# A nanobody against cysteine-rich CPCC, change by change

The target is a cysteine-rich CPCC protein from Micromonosporaceae, and the sequence used here may be a single domain of it. The binder is a nanobody (VHH) of 121 residues.

Target sequence: MSGPTGPVAAARTSGWATLAALPRLWNAAPVGEQSVPVACPCCASRTGGGTCPVCFWTDDGQTDTDADVVRGGPNGDLSLSHARLNFAVYGASHPRYQDMVRAPRPDELP

Starting nanobody: QVQLVESGGGSVQAGGSLRLSCAASGVTGIILIRGWFRQAPGKQREFVAAITIDRGTLYYADSVKGRFTITRDNAKNTMYLQMDSLKPEDTAVYYCNAIIRESPTTIGAYWGQGTQVTVSS

Folding the sequences together gives this model.
């Protein structure tokens, strides 16, 4: 069967595979580029803060050090750690957003 | 290259136990989260369990709470999933995962190849 379900599970990690599969962009990344839009803490796309159009995490100032805290604001009961796990499998910070998100643009890649 | 290798899958009768392992190698960044996901035939891949590396915070899907336990051995760069009281609906390919901080502005997700778990009644 030609569908993507079985053997392409890793490839279907859409947002993550895109970010991880572009090593050139890693090398071109971001040290000293203070004028570039802020990277989304969930998916790392440079989408400029606020609610990320790539994963729908809303940047509430959380970082790696408090990623496990559920703040209860615009992200509801979702911690940043939970959102990162969801993004890895669904391409969005929560499965309810899968139909609302988009792939990052080339200029949003880290 | 980051590599994640699962082992420990197999067949057991309902009520039995299995322990999955996921060894990580080639990691140069900071691992933020390690986790387990599974995919049954004809279903979407679903979250099973995860542990955050800095604080050790545990996450479990409701369907596995009380039956599955995630642990880690940092010295061996290995994560484990102890699966007790297994049910036929736990039958799936189990994938380990790591979310790794590669730089101040980049994170990446990495996946293992999967290991089959089959639970027969």
């Amino acid at each position: 069967m030609s569908g993507p379900t079985g053997p392409v599970a890793a490839a279907r990690t859409s947002g993550w595979a895109t970010l991880a599969a572009l090593p050139r962009l890693w090398n071109a990344a971001p040290v000293g580029e203070q004028s570039v839009p802020v990277a989304c803490p969930c998916c790392a796309s440079r989408t400029g803060g606020g609610t990320c159009p790539v994963c729908f995490w809303t940047d509430d100032g959380q970082t790696d050090t408090d990623a496990d805290v559920v703040r209860g604001g615009p992200n509801g009961d979702l911690s940043l750690s939970h959102a990162r796990l969801n993004f890895a499998v669904y391409g969005a910070s929560h499965p309810r957003y899968q139909d609302m998100v988009r792939a990052p643009r080339p200029d949003e890649l880290p | 290259q980051v590599q994640l290798v699962e082992s420990g899958g197999g067949s057991v009768q309902a009520g039995g136990s299995l322990r999955l392992s996921c060894a990580a190698s080639g990691v140069t960044g900071i691992i933020l989260i390690r986790g387990w996901f599974r995919q049954a035939p004809g279903k979407q891949r679903e979250f099973v369990a995860a542990i955050t590396i800095d604080r050790g915070t545990l996450y479990y899907a409701d369907s596995v709470k009380g039956r599955f336990t995630i642990t880690r051995d940092n010295a061996k760069n290995t994560m484990y999933l102890q699966m007790d009281s297994l049910k036929p609906e736990d039958t799936a390919v189990y994938y380990c995962n790591a979310i790794i901080r590669e730089s101040p502005t980049t994170i990446g997700a990495y996946w293992g190849q999967g290991t089959q778990v089959t639970v027969s009644s």

Residues are numbered sequentially along each chain, without an antibody numbering scheme. The site on the target combines a helical surface, including S81, H82, R84, L85, A88 and V89, with polar loop residues such as D64, T65, D68 and S79. In the starting design, the nanobody covers the helical surface with framework and CDR side chains, while all three CDRs reach the polar loop residues.

Every structure and outcome described here is a computational prediction, and none is measured. Each round alters the incumbent, the best design so far, and is judged against it.

## Round 1: T105V

T105, in the binder's CDR3, grazes target A39, A44 and P110. Replacing it with valine brings no predicted change in binding, so the starting design stays. V105 brushes target A44, R46 and P110 just as lightly, which suggests that the threonine hydroxyl contributes little.

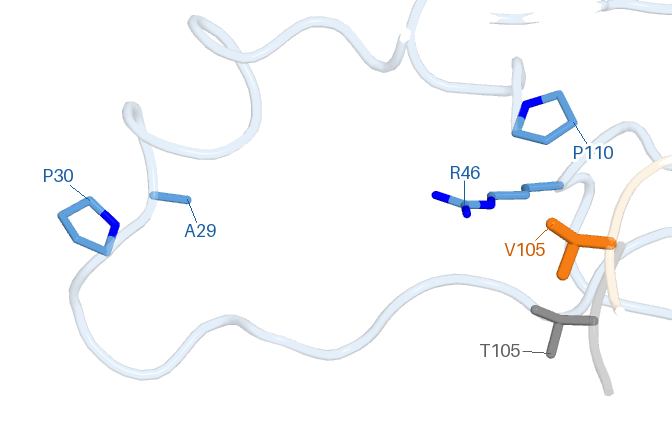
T105V, with the old side chain in gray, the new one in orange, and target A29, P30, R46 and P110 in blue. In every panel, a dashed line is a polar contact in that particular model; the description keeps to bonds found in a majority of the models.

## Round 2: T106I

The binder's neighboring T106 rests against target P110. Per the model, T106I probably leaves recognition of the target intact, and the change is not adopted. Isoleucine lies against the same proline, so its extra hydrocarbon apparently finds little more to bury.

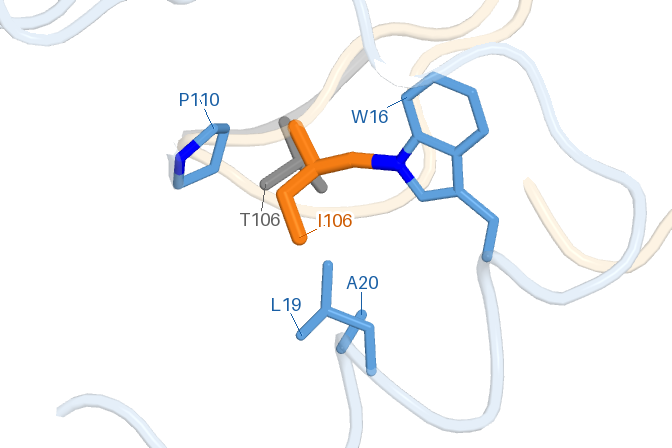
T106I near target W16, L19, A20 and P110, with the old binder laid onto the new pose.

## Round 3: L32Y

In CDR1, binder L32 lies against target D64. The complex formed with the binder bearing L32Y is predicted to be far looser than with the incumbent. The variant has no reliable placement on the target, so its contacts cannot be read. A large, rigid ring may not fit the space that leucine occupies.

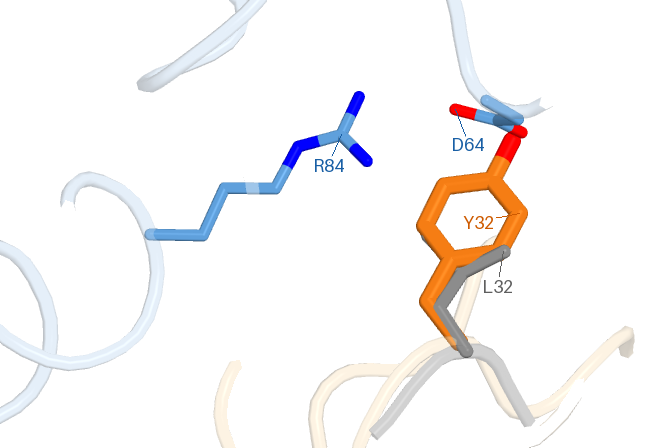
L32Y beside target D64 and R84, with the variant laid onto the earlier design's pose.

## Round 4: L32P

The same binder leucine, next to target D64, now becomes proline. When L32P is introduced into the incumbent, predicted binding declines sharply. The binding geometry is again uncertain. Proline shortens the side chain and restricts the backbone, and taken with the tyrosine result, this suggests that the position depends on leucine's particular shape.

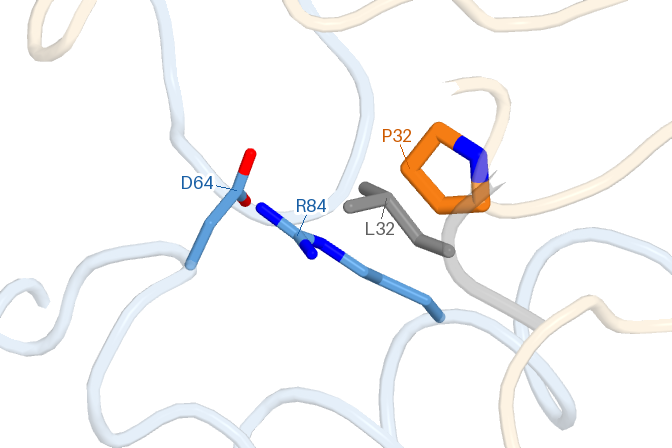
L32P with target D64 and R84.

## Round 5: L32K, I99W and G108I

Binder L32 contacts target D64, while in CDR3, I99 sits on target R84 and L85 and G108 skims target W16. As a result of L32K, I99W and G108I together, predicted affinity decreases greatly. No dependable pose emerges. Tryptophan could crowd the helix, isoleucine could strain CDR3, or lysine could fit poorly despite the nearby acid, but these effects cannot be separated.

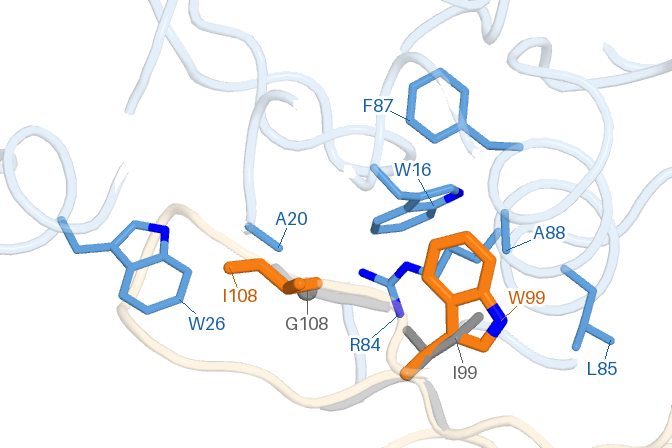
I99W and G108I among target residues including W16, R84, L85 and A88, with the variant laid onto the earlier design's pose.

## Round 6: R55H

R55, in the binder's CDR2, donates a hydrogen bond to the backbone of target T65. With R55H, modelled binding is about the same, and the incumbent stands. The shorter histidine gives up that bond and only grazes target T65 and D68, so the bond appears to be a minor contributor.

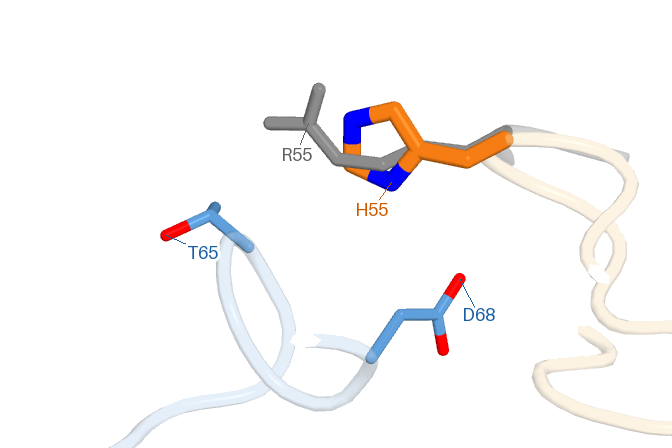
R55H with target T65 and D68.

## Round 7: L32I, T52L and G108E

Binder L32 adjoins target D64, T52 in CDR2 both touches and hydrogen-bonds to target D68, and G108 lightly meets target W16. Per the model, the combination of L32I, T52L and G108E probably impairs recognition severely. The nanobody cannot be placed with any certainty. Leucine at 52 has no hydroxyl to offer the target's carboxylate, a plausible cost, although either of the other changes could be responsible.

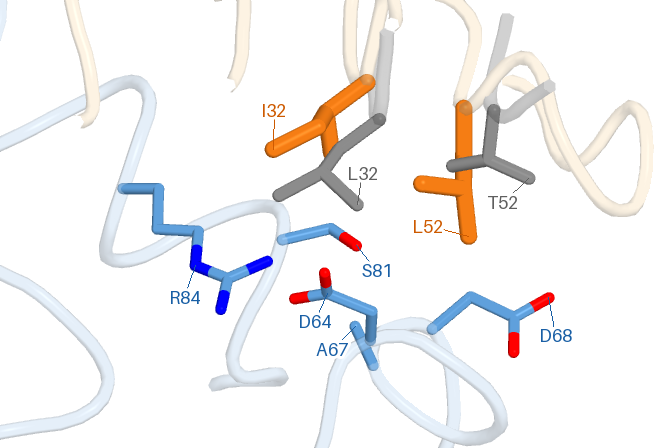
T52L and L32I with target D64, A67, D68, S81 and R84.

## Round 8: R55L, I107L and Y110V

Binder R55 bonds to the backbone of target T65. In CDR3, I107 lies against target W16 and R84, and Y110 has no consistent partner. The complex bearing R55L, I107L and Y110V is predicted to be looser than the incumbent's.

L55 now leans on target D68 without the backbone bond, L107 keeps target R84 but loses W16, and V110 makes no lasting contact. Elsewhere, binder F47 comes away from target L85. Several small losses may add up, though none of the changes is tested alone.

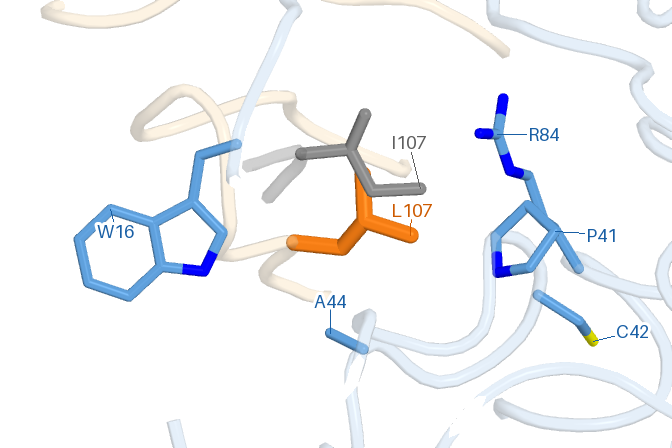
I107L with target W16, P41, C42, A44 and R84.

## Round 9: R101Y

R101, in the binder's CDR3, forms a salt bridge with target D64 while lying close to the like charge of target R84. When R101Y is introduced, computed binding falls steeply. The variant yields no trustworthy pose. Tyrosine removes both the attraction and the possible repulsion, and the result suggests that the attraction matters much more.

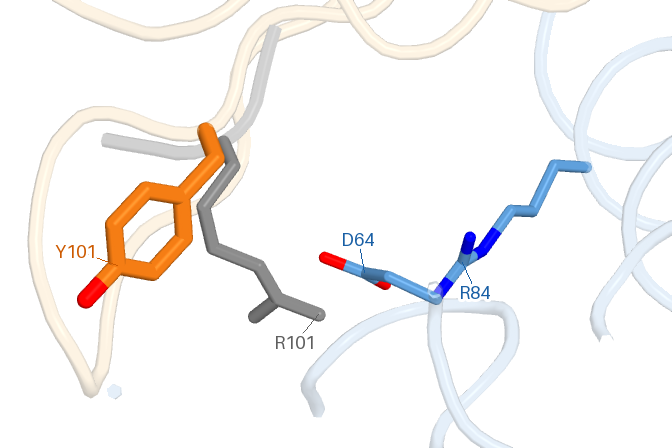
R101Y beside target D64 and R84, with the variant laid onto the earlier design's pose.

## Round 10: R101M

Methionine, long and flexible but uncharged, next replaces the binder arginine that pairs with target D64. As a result of R101M, predicted affinity drops a long way. Once more the binder's position is unresolved. Since a slender chain fares as poorly as a ring, loss of the charged group is a likelier explanation than crowding.

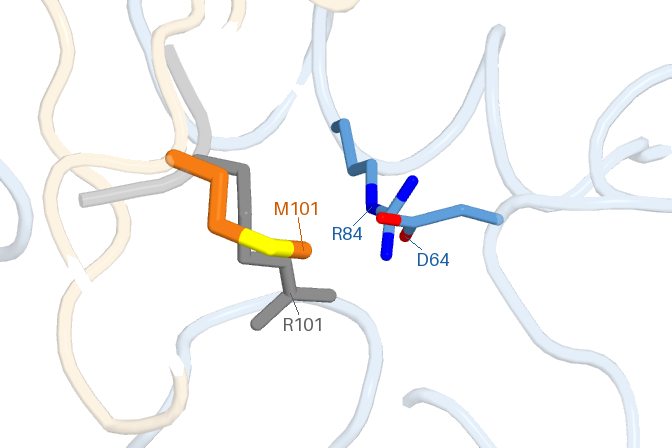
R101M beside target D64 and R84, with the variant laid onto the earlier design's pose.

## Round 11: T105I

Binder T105 makes only glancing contact with target A39, A44 and P110. T105I gives no appreciable change in predicted binding, and the starting design remains the incumbent. Isoleucine settles more fully against target P110, but as with valine, a more hydrophobic side chain here seems to earn little.

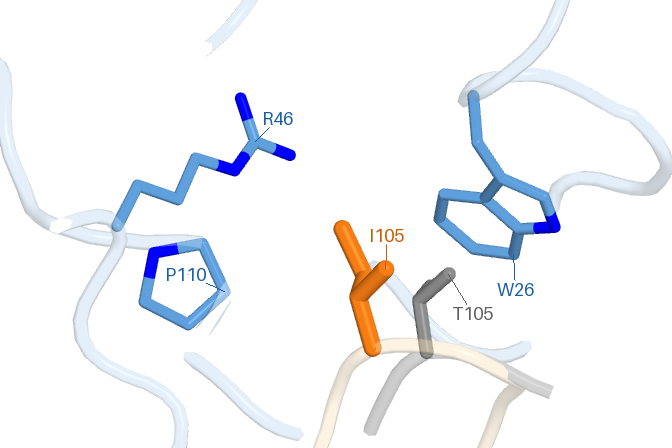
T105I near target W26, R46 and P110, with the old binder laid onto the new pose.

## Round 12: I30R

I30, in the binder's CDR1, has no persistent contact with the target. Per the model, I30R probably enhances recognition, and the variant becomes the incumbent.

R30 forms a salt bridge with target D64, the aspartate that binder L32 and R101 already engage. Arginine is long enough to deliver a positive charge from a position where isoleucine is idle. The gain probably comes from adding this pairing without giving up an existing contact residue.

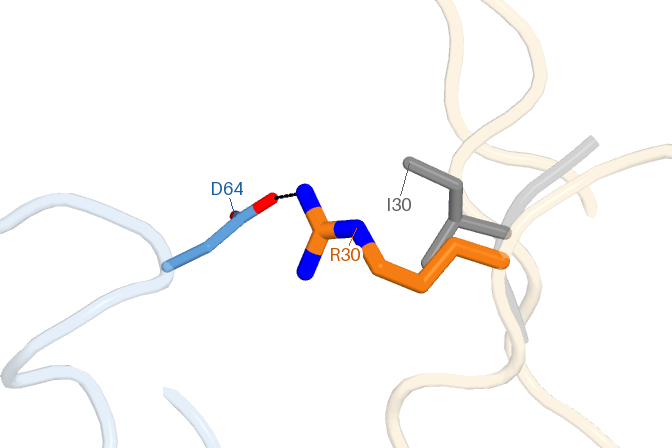
I30R with target D64.

## Round 13: N97G

N97, at the base of the binder's CDR3, just reaches target L85. The complex bearing N97G is predicted to be tighter than the incumbent's, so the change is carried forward with I30R.

Glycine itself makes no stable contact, but the nanobody shifts on the target. In its framework, F47 gains contact with target Y90, while F37 leaves target L85 and Q44 leaves target Y90. Removing the asparagine side chain may let the binder seat more comfortably on the helix, although this exchange of contacts does not by itself explain the gain.

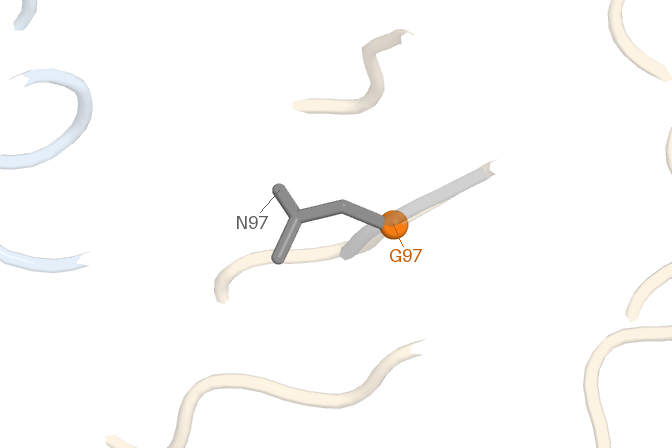
N97G, with the old binder laid onto the new pose and no target residue close enough to be drawn.

## Round 14: R101L

Binder R101, still near target R84, now shares target D64 with binder R30. When R101L is introduced into this incumbent, predicted binding declines drastically. No credible arrangement of the complex is found. Leucine, like tyrosine and methionine, cannot form a salt bridge, and R30 apparently cannot stand in for the missing arginine.

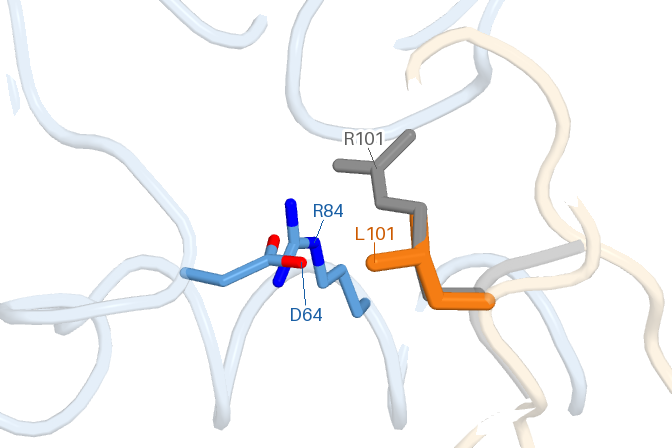
R101L beside target D64 and R84, with the variant laid onto the earlier design's pose.

## Round 15: T52H, I99L and I107V

Binder T52 hydrogen-bonds to target D68, I99 covers target R84 and L85, and I107 also rests on target R84. As a result of T52H, I99L and I107V, expected affinity decreases steeply. The pose is too uncertain to interpret. Histidine may be too bulky to mimic threonine's bond, and even conservative aliphatic swaps could disturb the fit around target R84, but no single change can be blamed.

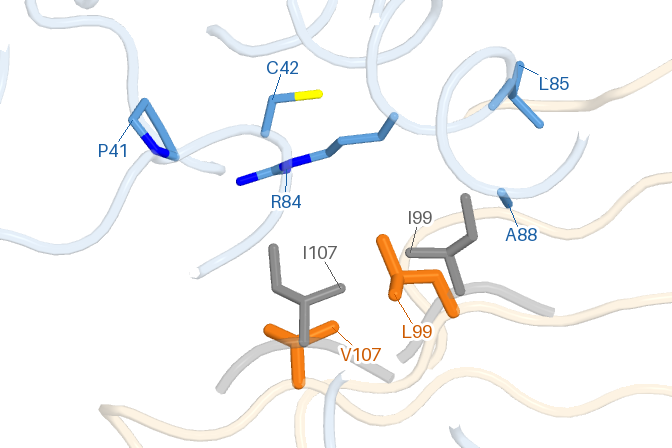
I107V and I99L with target P41, C42, R84, L85 and A88, the variant laid onto the earlier design's pose.

## Round 16: G108K

In the incumbent, binder G108 has no regular contact with the target. G108K makes a far worse binder in the prediction. The variant lacks a well-defined pose, and contacts do not explain the loss. CDR3 may need glycine's small size or backbone freedom here, an idea consistent with the combinations containing G108I and G108E.

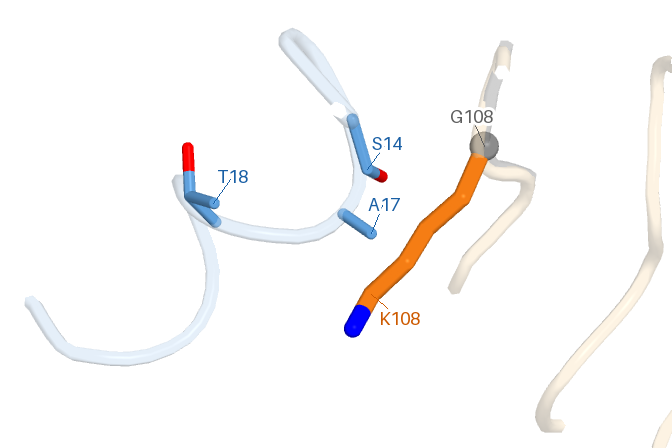
G108K near target S14, A17 and T18, with the variant laid onto the earlier design's pose.

## Round 17: D54A, T106G and A109S

In the incumbent, neither D54 in CDR2 nor T106 in CDR3 touches the target consistently, and A109 only brushes target A88. Per the model, D54A, T106G and A109S together probably enhance recognition, and all three are kept.

A54 still has no firm partner, G106 grazes target A44, and S109 stays in light contact with target A88. The pose shifts, and binder R55 regains the hydrogen bond to the backbone of target T65 seen in the starting design. Removing a negative charge from the CDR that faces target D68 may help, as may a more pliable CDR3, but the credit belongs to the set.

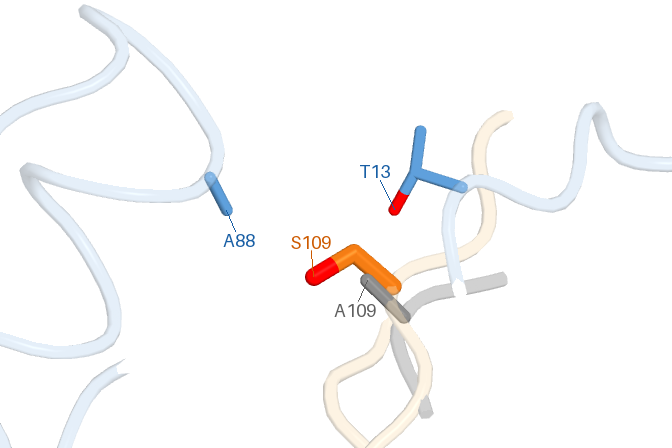
A109S with target T13 and A88.

## The resulting nanobody

The best design carries I30R, D54A, N97G, T106G and A109S. It is predicted to bind far better than the starting design, and its interface is modelled with confidence.

Final sequence: QVQLVESGGGSVQAGGSLRLSCAASGVTGRILIRGWFRQAPGKQREFVAAITIARGTLYYADSVKGRFTITRDNAKNTMYLQMDSLKPEDTAVYYCGAIIRESPTGIGSYWGQGTQVTVSS

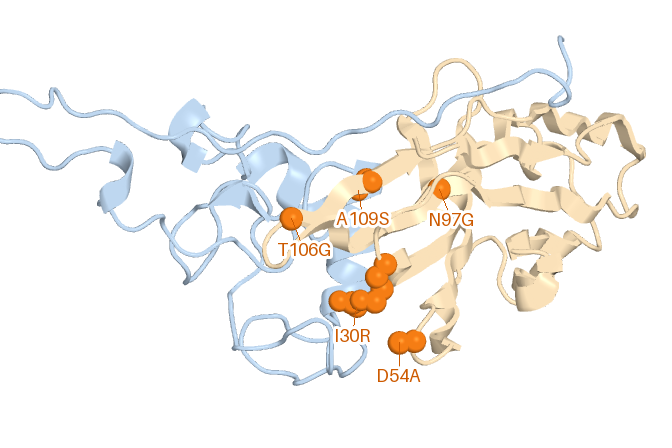
The whole final complex, with the target in pale blue, the binder in pale orange, and the side chains that differ from the start as orange spheres.

## What this target wants from a binder

The predictions favor positive charge around target D64, supplied by arginines at binder positions 30 and 101, with leucine at 32 alongside. At target D68, the favored design keeps small hydrogen-bond donors, binder T52 and T57, while binder Y59 bonds to target S79 and lies along the helix.

The helical surface takes hydrophobic and aromatic side chains. Binder I33, F47, A50 and I99 surround target L85, binder I99 and I107 flank target R84, and binder F37, F47 and W111 meet target V89, Y90 and A88, respectively. Polar contacts complete the final interface, with binder E102 and Y110 engaging target R12 and binder Q44 bonding to target Q98. None of these positions is changed alone, so their roles rest mainly on the modelled structure.

The predictions also favor glycine at binder positions 97 and 108, and the small residues A54, G106 and S109 as a group. Extra hydrophobicity at 105 or 106 brings no computed benefit. The changes they argue most clearly against are an uncharged residue at 101, tyrosine or proline at 32, and a large side chain such as lysine at 108.